# Shaping an antibody Fv against ribosome hibernation promoting factor

How can an antibody grip a surface where acidic, basic and greasy side chains lie side by side? This site on ribosome hibernation promoting factor from Bacteroidota spans strands, loops and a helical stretch, and covering its nonpolar parts risks stripping water from the charges nearby. Every structure and binding outcome described here comes from computational prediction rather than measurement.

Target: MKVHTEAVQFKADQKLINFIEKRLAKMEQYFDRIIEARVILKLENSGQIKDKVAEVSLSVPGDTIFVKETNKSFEASIDGAADALKRQLLKYKEKVKGY

Starting Fv: VH: QVQLQQSGPRLVRPSQTLSLTCAISGDSIRTTKYGWSWIRQSPSRGLEWLGRTGYFFIWINDYAVSVKSRITVNPDTSRNQFTLQLNSVTPEDTALYYCARINRGPPKPLFDYWGQGTLVTVSS VL: QSALTQPASVSGSPGQSITISCTGTSSDIGLNYLLSWYQQHPDKAPKVLLYDRNKRRSGVSSRFSGSKSGNTASLTISGLQAEDQADYHCSSYVRGPVWVFGGGTKLTVL

A model of the two together, with the target as the first chain:
Amino acid sequence: MKVHTEAVQFKADQKLINFIEKRLAKMEQYFDRIIEARVILKLENSGQIKDKVAEVSLSVPGDTIFVKETNKSFEASIDGAADALKRQLLKYKEKVKGY
Amino acid sequence: QVQLQQSGPRLVRPSQTLSLTCAISGDSIRTTKYGWSWIRQSPSRGLEWLGRTGYFFIWINDYAVSVKSRITVNPDTSRNQFTLQLNSVTPEDTALYYCARINRGPPKPLFDYWGQGTLVTVSS
Amino acid sequence: QSALTQPASVSGSPGQSITISCTGTSSDIGLNYLLSWYQQHPDKAPKVLLYDRNKRRSGVSSRFSGSKSGNTASLTISGLQAEDQADYHCSSYVRGPVWVFGGGTKLTVL
């Protein structure tokens, strides 16, 4: 599965990019027809401790599944996004079985 | 170059079934890269997505909630075309109907090629 | 009733900048990142201008730009030209899959 990562108005270091790719690769164990993933990393300028935003989408046949998570670190946001994506992938898997 | 050519009657009586056809050239309807949809446009509702079919390793159909009980979108692989059937029409179904191709994957699920449009009037 | 609210009309003079708004719910716009804008000239099918909120389709002038804040997306046309006179529609892809559209905005170039 190919993962496209974009950081808005900053540069994500390679260690963070590798973490994201490794964590999202685990989504393939829940659904084997994921086409690709797109990740947008943002900093919210709110002064709040939880200001690391991850917007993650998975392209599957016939749909694009997306989530948004905000946390103290991008890694925590990606972990939260992966948990939400797992739930949505399992729902999608059940939908396509009924065809 | 992909082209979508629409055909079908322009006048339908209330309670009948509205049927439209969209013929595809320059692409195969069985492609796993695109989906095929119907969209209508009226002055009171603007653009309204109705439903789609697509071969995404299995045939998948999805329909808008507003018409789900009355709509069918069917692929015809032998003729490389797809159809809209909307049952039990009323004058509120009067609209300009478009078929359109959906890009299924990143960067965007959007309607990149459209048919020429068919104005359908539902009237006695 | 469209799910996204746009002004019915906007006007401007050649050379000016104008902005068209598109407002919806958090589920339709605020949390949604797959927002598009379509241009429609009279008697023609719509064509894509922008996708992913602010990315221009190949061949679209840099005079067209997009943004999103909260539950409102905006299309800005700078250096207004006569050929920009058209209807403009915003659209959001909602999971499920479902597309929702705005009611459309008629742009008049005076």

The prefixes H: and L: mark the binder's heavy and light chains, and target residues have no prefix. Numbering is sequential along each chain.

## Round 1: L:L34Y and L:P97K

These replacements, in CDR-L1 and CDR-L3, rank worse than the starting design. Originally L:L34 rests against F66 and L:P97 against D63. A lysine near an aspartate looks attractive, but the variant cannot be placed reliably, so nothing supports a new salt bridge.

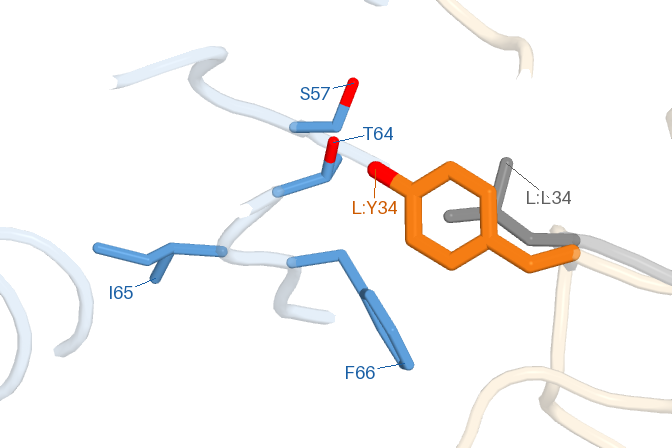
L:L34Y is overlaid on the earlier pose near T64 and F66, with the old side chain gray, the new one orange and target residues blue. The close-ups each come from a single predicted structure, whose polar contacts are dashed; a bond that most other predictions lack is treated as absent in the text.

## Round 2: L:L34K

L:L34K alone is disfavored by the calculation. No dependable pose emerges, but a charged lysine is plausibly a poorer partner than leucine for the ring of F66.

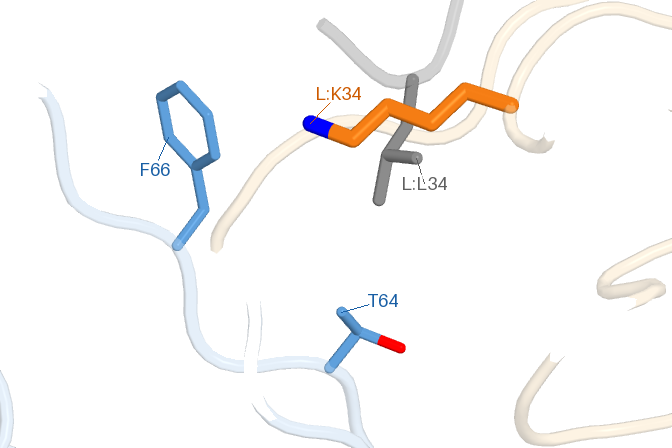
L:L34K is shown with T64 and F66.

## Round 3: H:R52S and H:G105L

This pair comes out behind in the prediction, with its placement uncertain. In CDR-H2, H:R52 hydrogen-bonds to the G62 backbone, which serine may be too short to reach. H:G105 in CDR-H3 has no lasting contact, though replacing glycine can restrict a loop's shape.

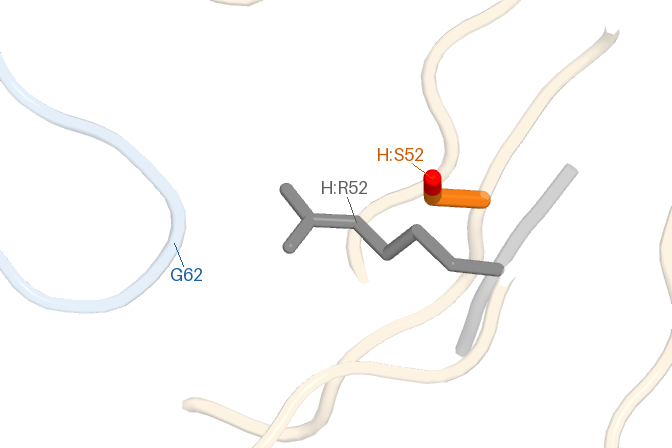
H:R52S is shown with G62.

## Round 4: H:I60E and L:Y93R

Together these are predicted to diminish binding. H:I60 in CDR-H2 lies against Y99, while L:Y93 in CDR-L3 hydrogen-bonds to D63 and the T64 backbone. The new geometry is unresolved, but burying either added charge could be costly.

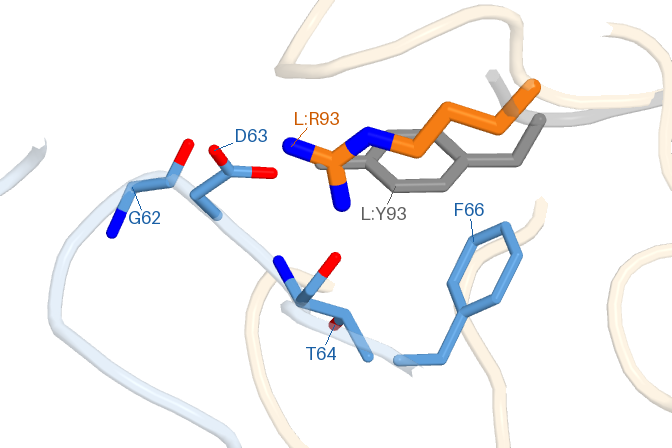
L:Y93R is overlaid on the earlier pose near D63 and T64.

## Round 5: H:I58P and H:P107F

This variant ranks far better and becomes the best design so far. In CDR-H3, H:P107 only grazes R38, whereas phenylalanine spreads across E36, A37, R38, S57, S59 and T64. A broad ring can cover the carbon-rich parts of even polar side chains, which may suit these strands.

In CDR-H2, H:P58 keeps the contact with Y99 but gives up V96, and the backbones of H:F56 and H:F57 gain hydrogen bonds to R33. Proline may steady that loop, so either replacement could contribute.

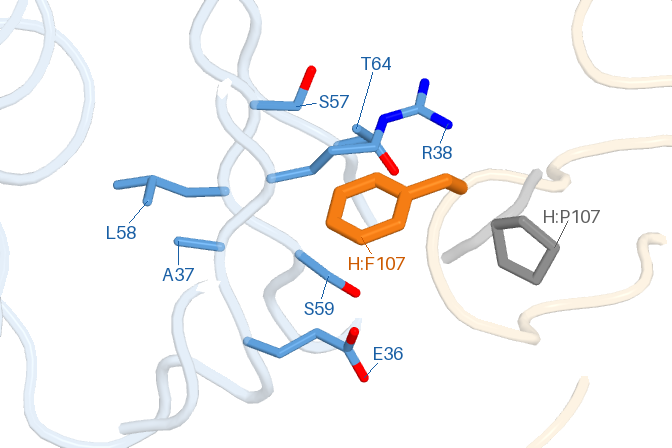
H:P107F is shown among E36, R38, S57, S59 and T64.

## Round 6: H:F56A

Alanine at this CDR-H2 position ranks worse than the best design so far. It still touches P61 but loses the G62 contact and the backbone hydrogen bond to R33. Elsewhere, H:R52 gains a salt bridge with D63 and L:G96 loses its backbone bond to K95. The ring probably helps seat CDR-H2.

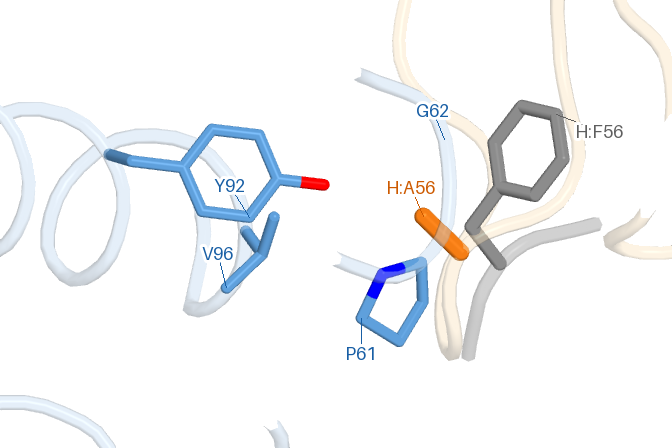
H:F56A is shown with P61 and G62.

## Round 7: H:F56A and L:N32F

The calculation strongly disfavors this combination and finds no trustworthy pose. L:N32 in CDR-L1 touches F66 and hydrogen-bonds to K68, a bond that a phenyl ring cannot make. Since H:F56A alone costs less, L:N32F appears to add to the damage.

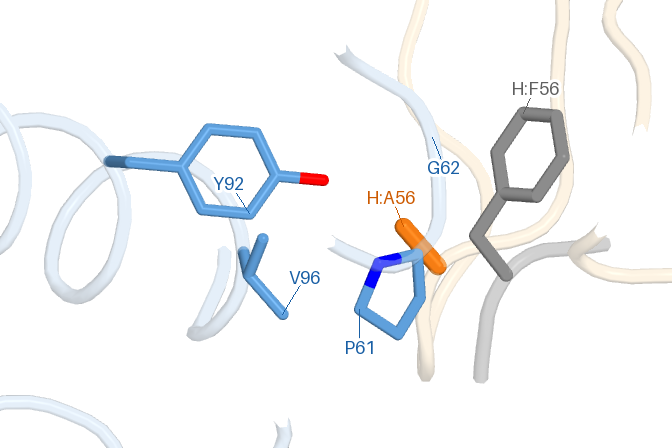
H:F56A is shown with P61, G62, Y92 and V96.

## Round 8: H:R52S and L:L34I

These replacements come out far behind in the prediction. Beforehand, H:R52 bonds to the G62 backbone and L:L34 leans on T64; afterward, the placement is unclear. Isoleucine branches closer to the backbone than leucine and may fit differently, but its effect cannot be separated from losing the arginine.

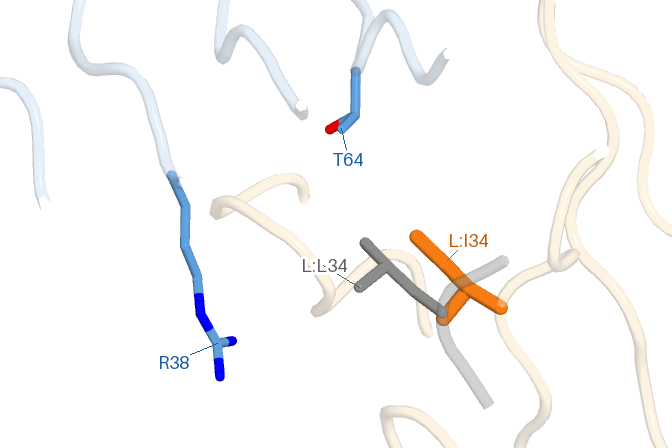
L:L34I is shown with R38 and T64.

## Round 9: H:N61F and L:P97W

This aromatic pair is predicted to diminish binding sharply. H:N61 in CDR-H2 bonds to Y99 through its backbone, and L:P97 sits against D63. Added bulk or the loss of proline's rigidity might matter, but without a reliable pose the cause stays open.

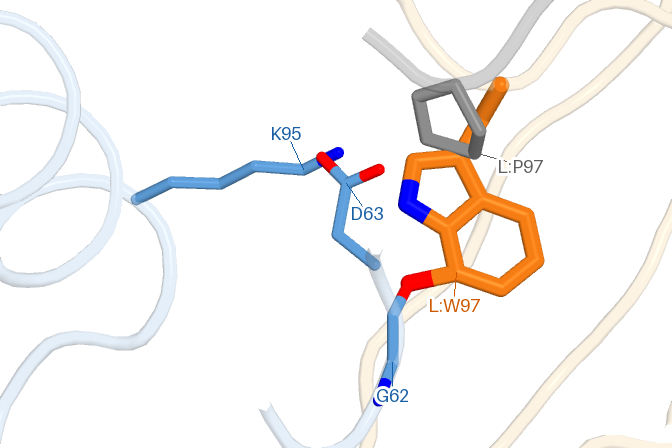
L:P97W is shown with G62, D63 and K95.

## Round 10: H:F56K

With H:F56K, the design ranks far worse and has no convincing placement. P61 and G62, which the phenylalanine covers, offer lysine no opposite charge. As with alanine, losing a broad nonpolar face is a likely cost.

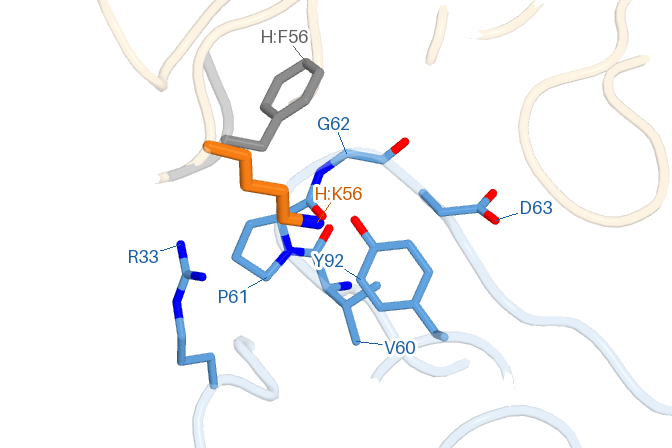
H:F56K is overlaid on the earlier pose near R33, P61 and G62.

## Round 11: H:F57I and H:I60N

These CDR-H2 replacements are heavily disfavored by the calculation. H:I57 preserves the backbone hydrogen bond to R33, but H:N60 loses the packing against Y99 and merely brushes Y92, K95 and V96. Along with round 4, this suggests that Y99 prefers a nonpolar neighbor, although neither round isolates that effect.

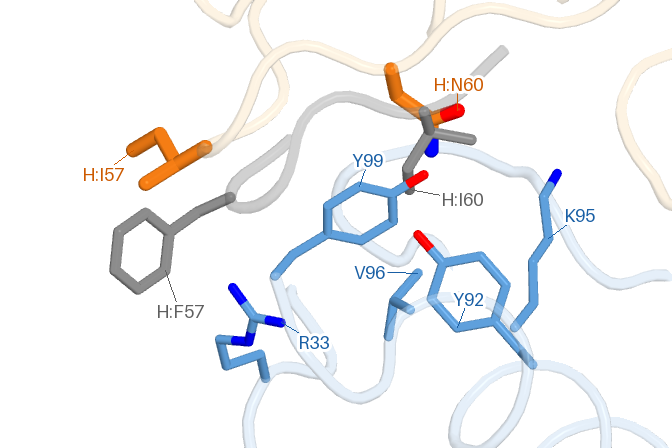
H:I60N and H:F57I are shown with R33, Y92, K95, V96 and Y99.

## Round 12: H:R104L and L:N32V

The pair is predicted to boost binding, and both replacements are carried forward. In CDR-H3, leucine touches G62 as arginine did, perhaps with a smaller penalty for shedding water. L:V32 loses the asparagine's contacts with F66 and K68. Meanwhile, L:Y33 gains a hydrogen bond to R38 and contact with S57, though L:R53 approaches the like-charged R38.

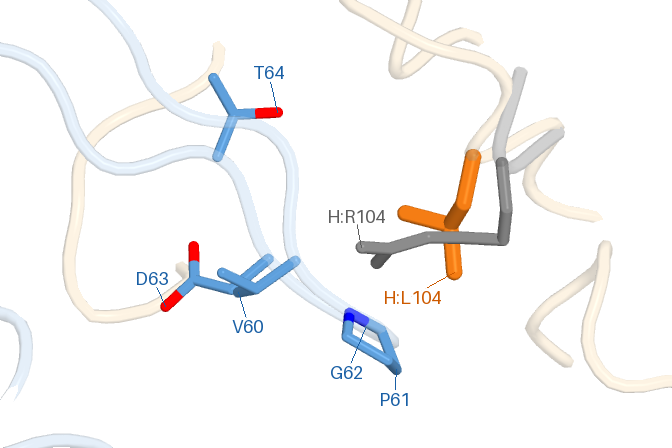
H:R104L is shown with P61, G62 and D63.

## Round 13: L:Y93F

Removing this hydroxyl leaves the ranking about level, so tyrosine stays. Phenylalanine retains the packing against D63 and T64 without the hydrogen bonds. Those bonds may do little more than repay the cost of taking the hydroxyl out of water.

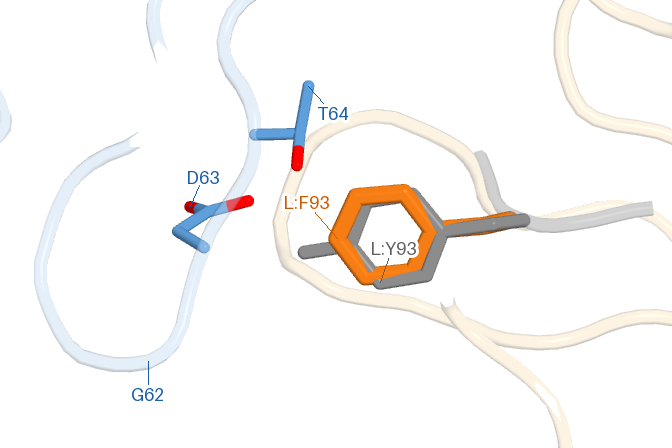
L:Y93F is shown with G62, D63 and T64.

## Round 14: H:N61Y

The prediction is essentially unchanged by H:N61Y, and asparagine is retained. The backbone bond to Y99 disappears and tyrosine finds no steady partner, while H:F57 gains contact with R33. These changes may offset each other, or both may be minor.

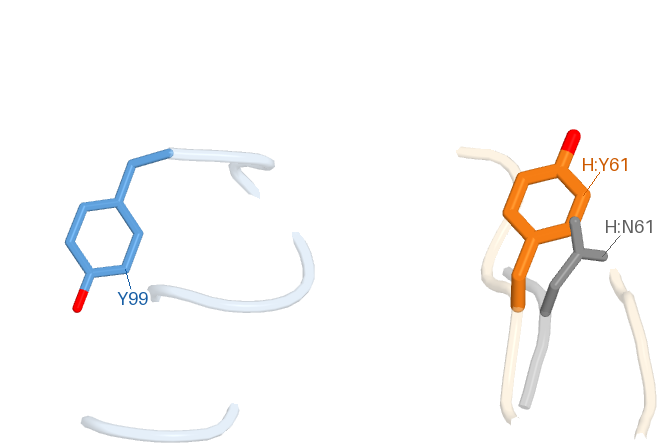
H:N61Y is shown with Y99.

## Round 15: L:R95S

This CDR-L3 replacement comes out ahead in the prediction and joins the best design so far. Arginine only skims D63 and Q88, and serine is similarly loose against D63, T64, I65 and Q88. The contacts do not explain the gain, though a long, poorly engaged side chain may be a burden.

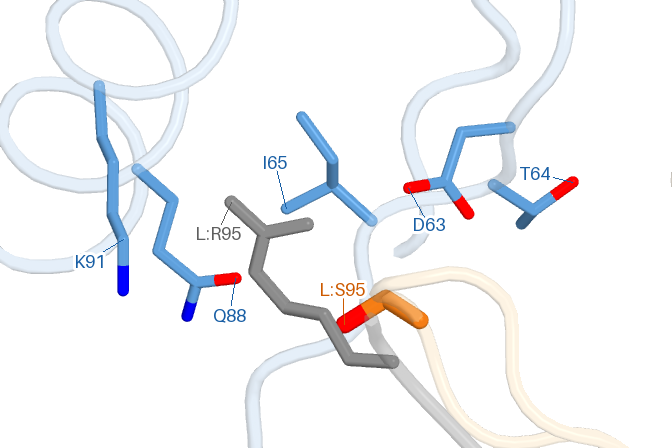
L:R95S is shown with D63, I65 and Q88.

## Round 16: H:P106F and H:F107I

Moving the ring one position along CDR-H3 ranks worse. H:F106 reaches A37 and R38 in addition to proline's partner E36, but H:I107 keeps only R38 from the former broad patch. L:Y33 gains contact with I40 but loses a bond to S57, and L:L34 leaves T64. The neighboring ring apparently cannot stand in for H:F107.

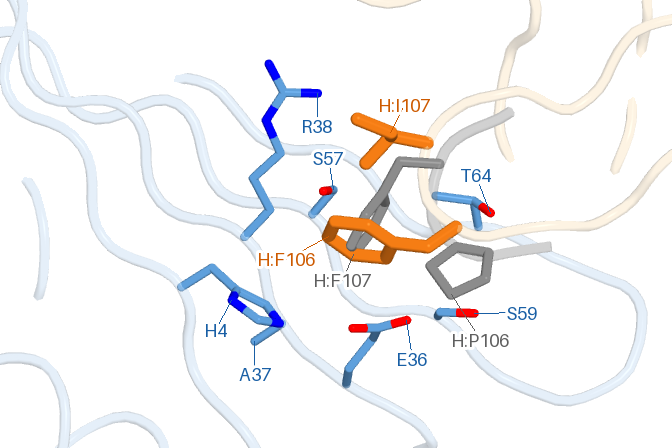
H:F107I and H:P106F are shown with E36, R38, S57 and S59.

## Round 17: L:V32N

Restoring asparagine is favored by the calculation, and the replacement is kept. Where valine has no stable contact, L:N32 meets V67 and hydrogen-bonds to the K68 backbone, a natural role for an amide beside a strand. The pose shifts: the H:L104 backbone bonds to T64, H:P106 meets R38, and H:F107 trades E36, A37 and S59 for I40. In hindsight, the gain in round 12 probably comes from H:R104L.

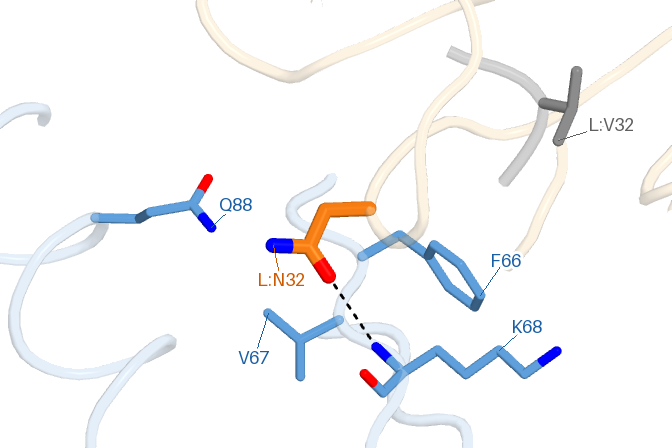
L:V32N is shown near V67 and K68, with the old binder overlaid on the new pose.

## Round 18: H:L104N and L:Y93K

This variant falls far behind in the prediction. L:K93 turns tyrosine's hydrogen bond with D63 into a salt bridge and engages T64, while H:N104 keeps G62 but loses its backbone bond to T64. The pose shifts again, taking H:P106 off R38 and moving H:F107 from I40 and E55 toward E36 and S59. The new charge pair seemingly cannot offset the other changes.

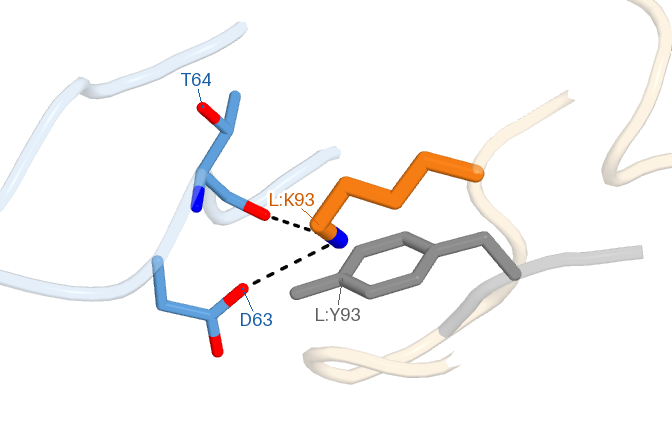
L:Y93K is shown with D63 and T64.

## The resulting design

The overall best is the round 17 design, carrying H:I58P, H:R104L, H:P107F and L:R95S. It ranks far better than the start, and its interface is predicted with confidence.

Final Fv: VH: QVQLQQSGPRLVRPSQTLSLTCAISGDSIRTTKYGWSWIRQSPSRGLEWLGRTGYFFPWINDYAVSVKSRITVNPDTSRNQFTLQLNSVTPEDTALYYCARINLGPFKPLFDYWGQGTLVTVSS VL: QSALTQPASVSGSPGQSITISCTGTSSDIGLNYLLSWYQQHPDKAPKVLLYDRNKRRSGVSSRFSGSKSGNTASLTISGLQAEDQADYHCSSYVSGPVWVFGGGTKLTVL

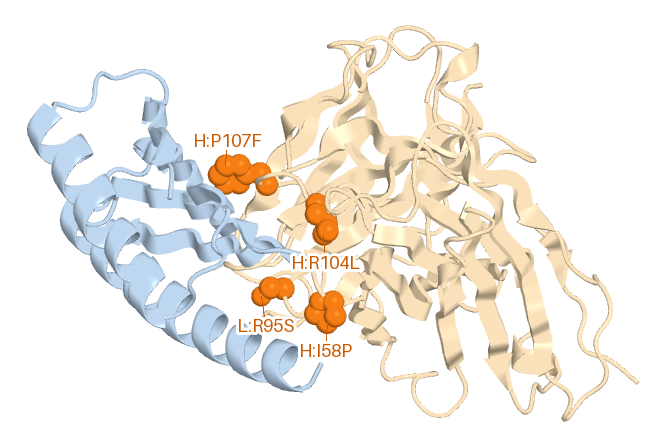
The final complex shows the target in pale blue and the binder in pale orange, with side chains that differ from the start as orange spheres.

## What this target wants from a binder

The predictions favor aromatic rings at H:F107, across the strand residues R38, I40, E55, S57 and F66, and at H:F56, over P61 and G62. Nonpolar side chains support them: H:L104 on G62, H:P58 and H:I60 on Y99, and L:L34 on F66. Several of these preferences rest on paired replacements and remain tentative.

The favored polar contacts include H:R52 and L:N32 reaching the target's backbone, and a small L:S95 bonding to Q88. At L:Y93, the ring appears to matter more than the hydroxyl.

The predictions argue against shrinking H:F56 or H:F107, and against putting charge on packing positions such as H:F56 and L:L34. Even a modelled salt bridge is no assurance that a design will rank better.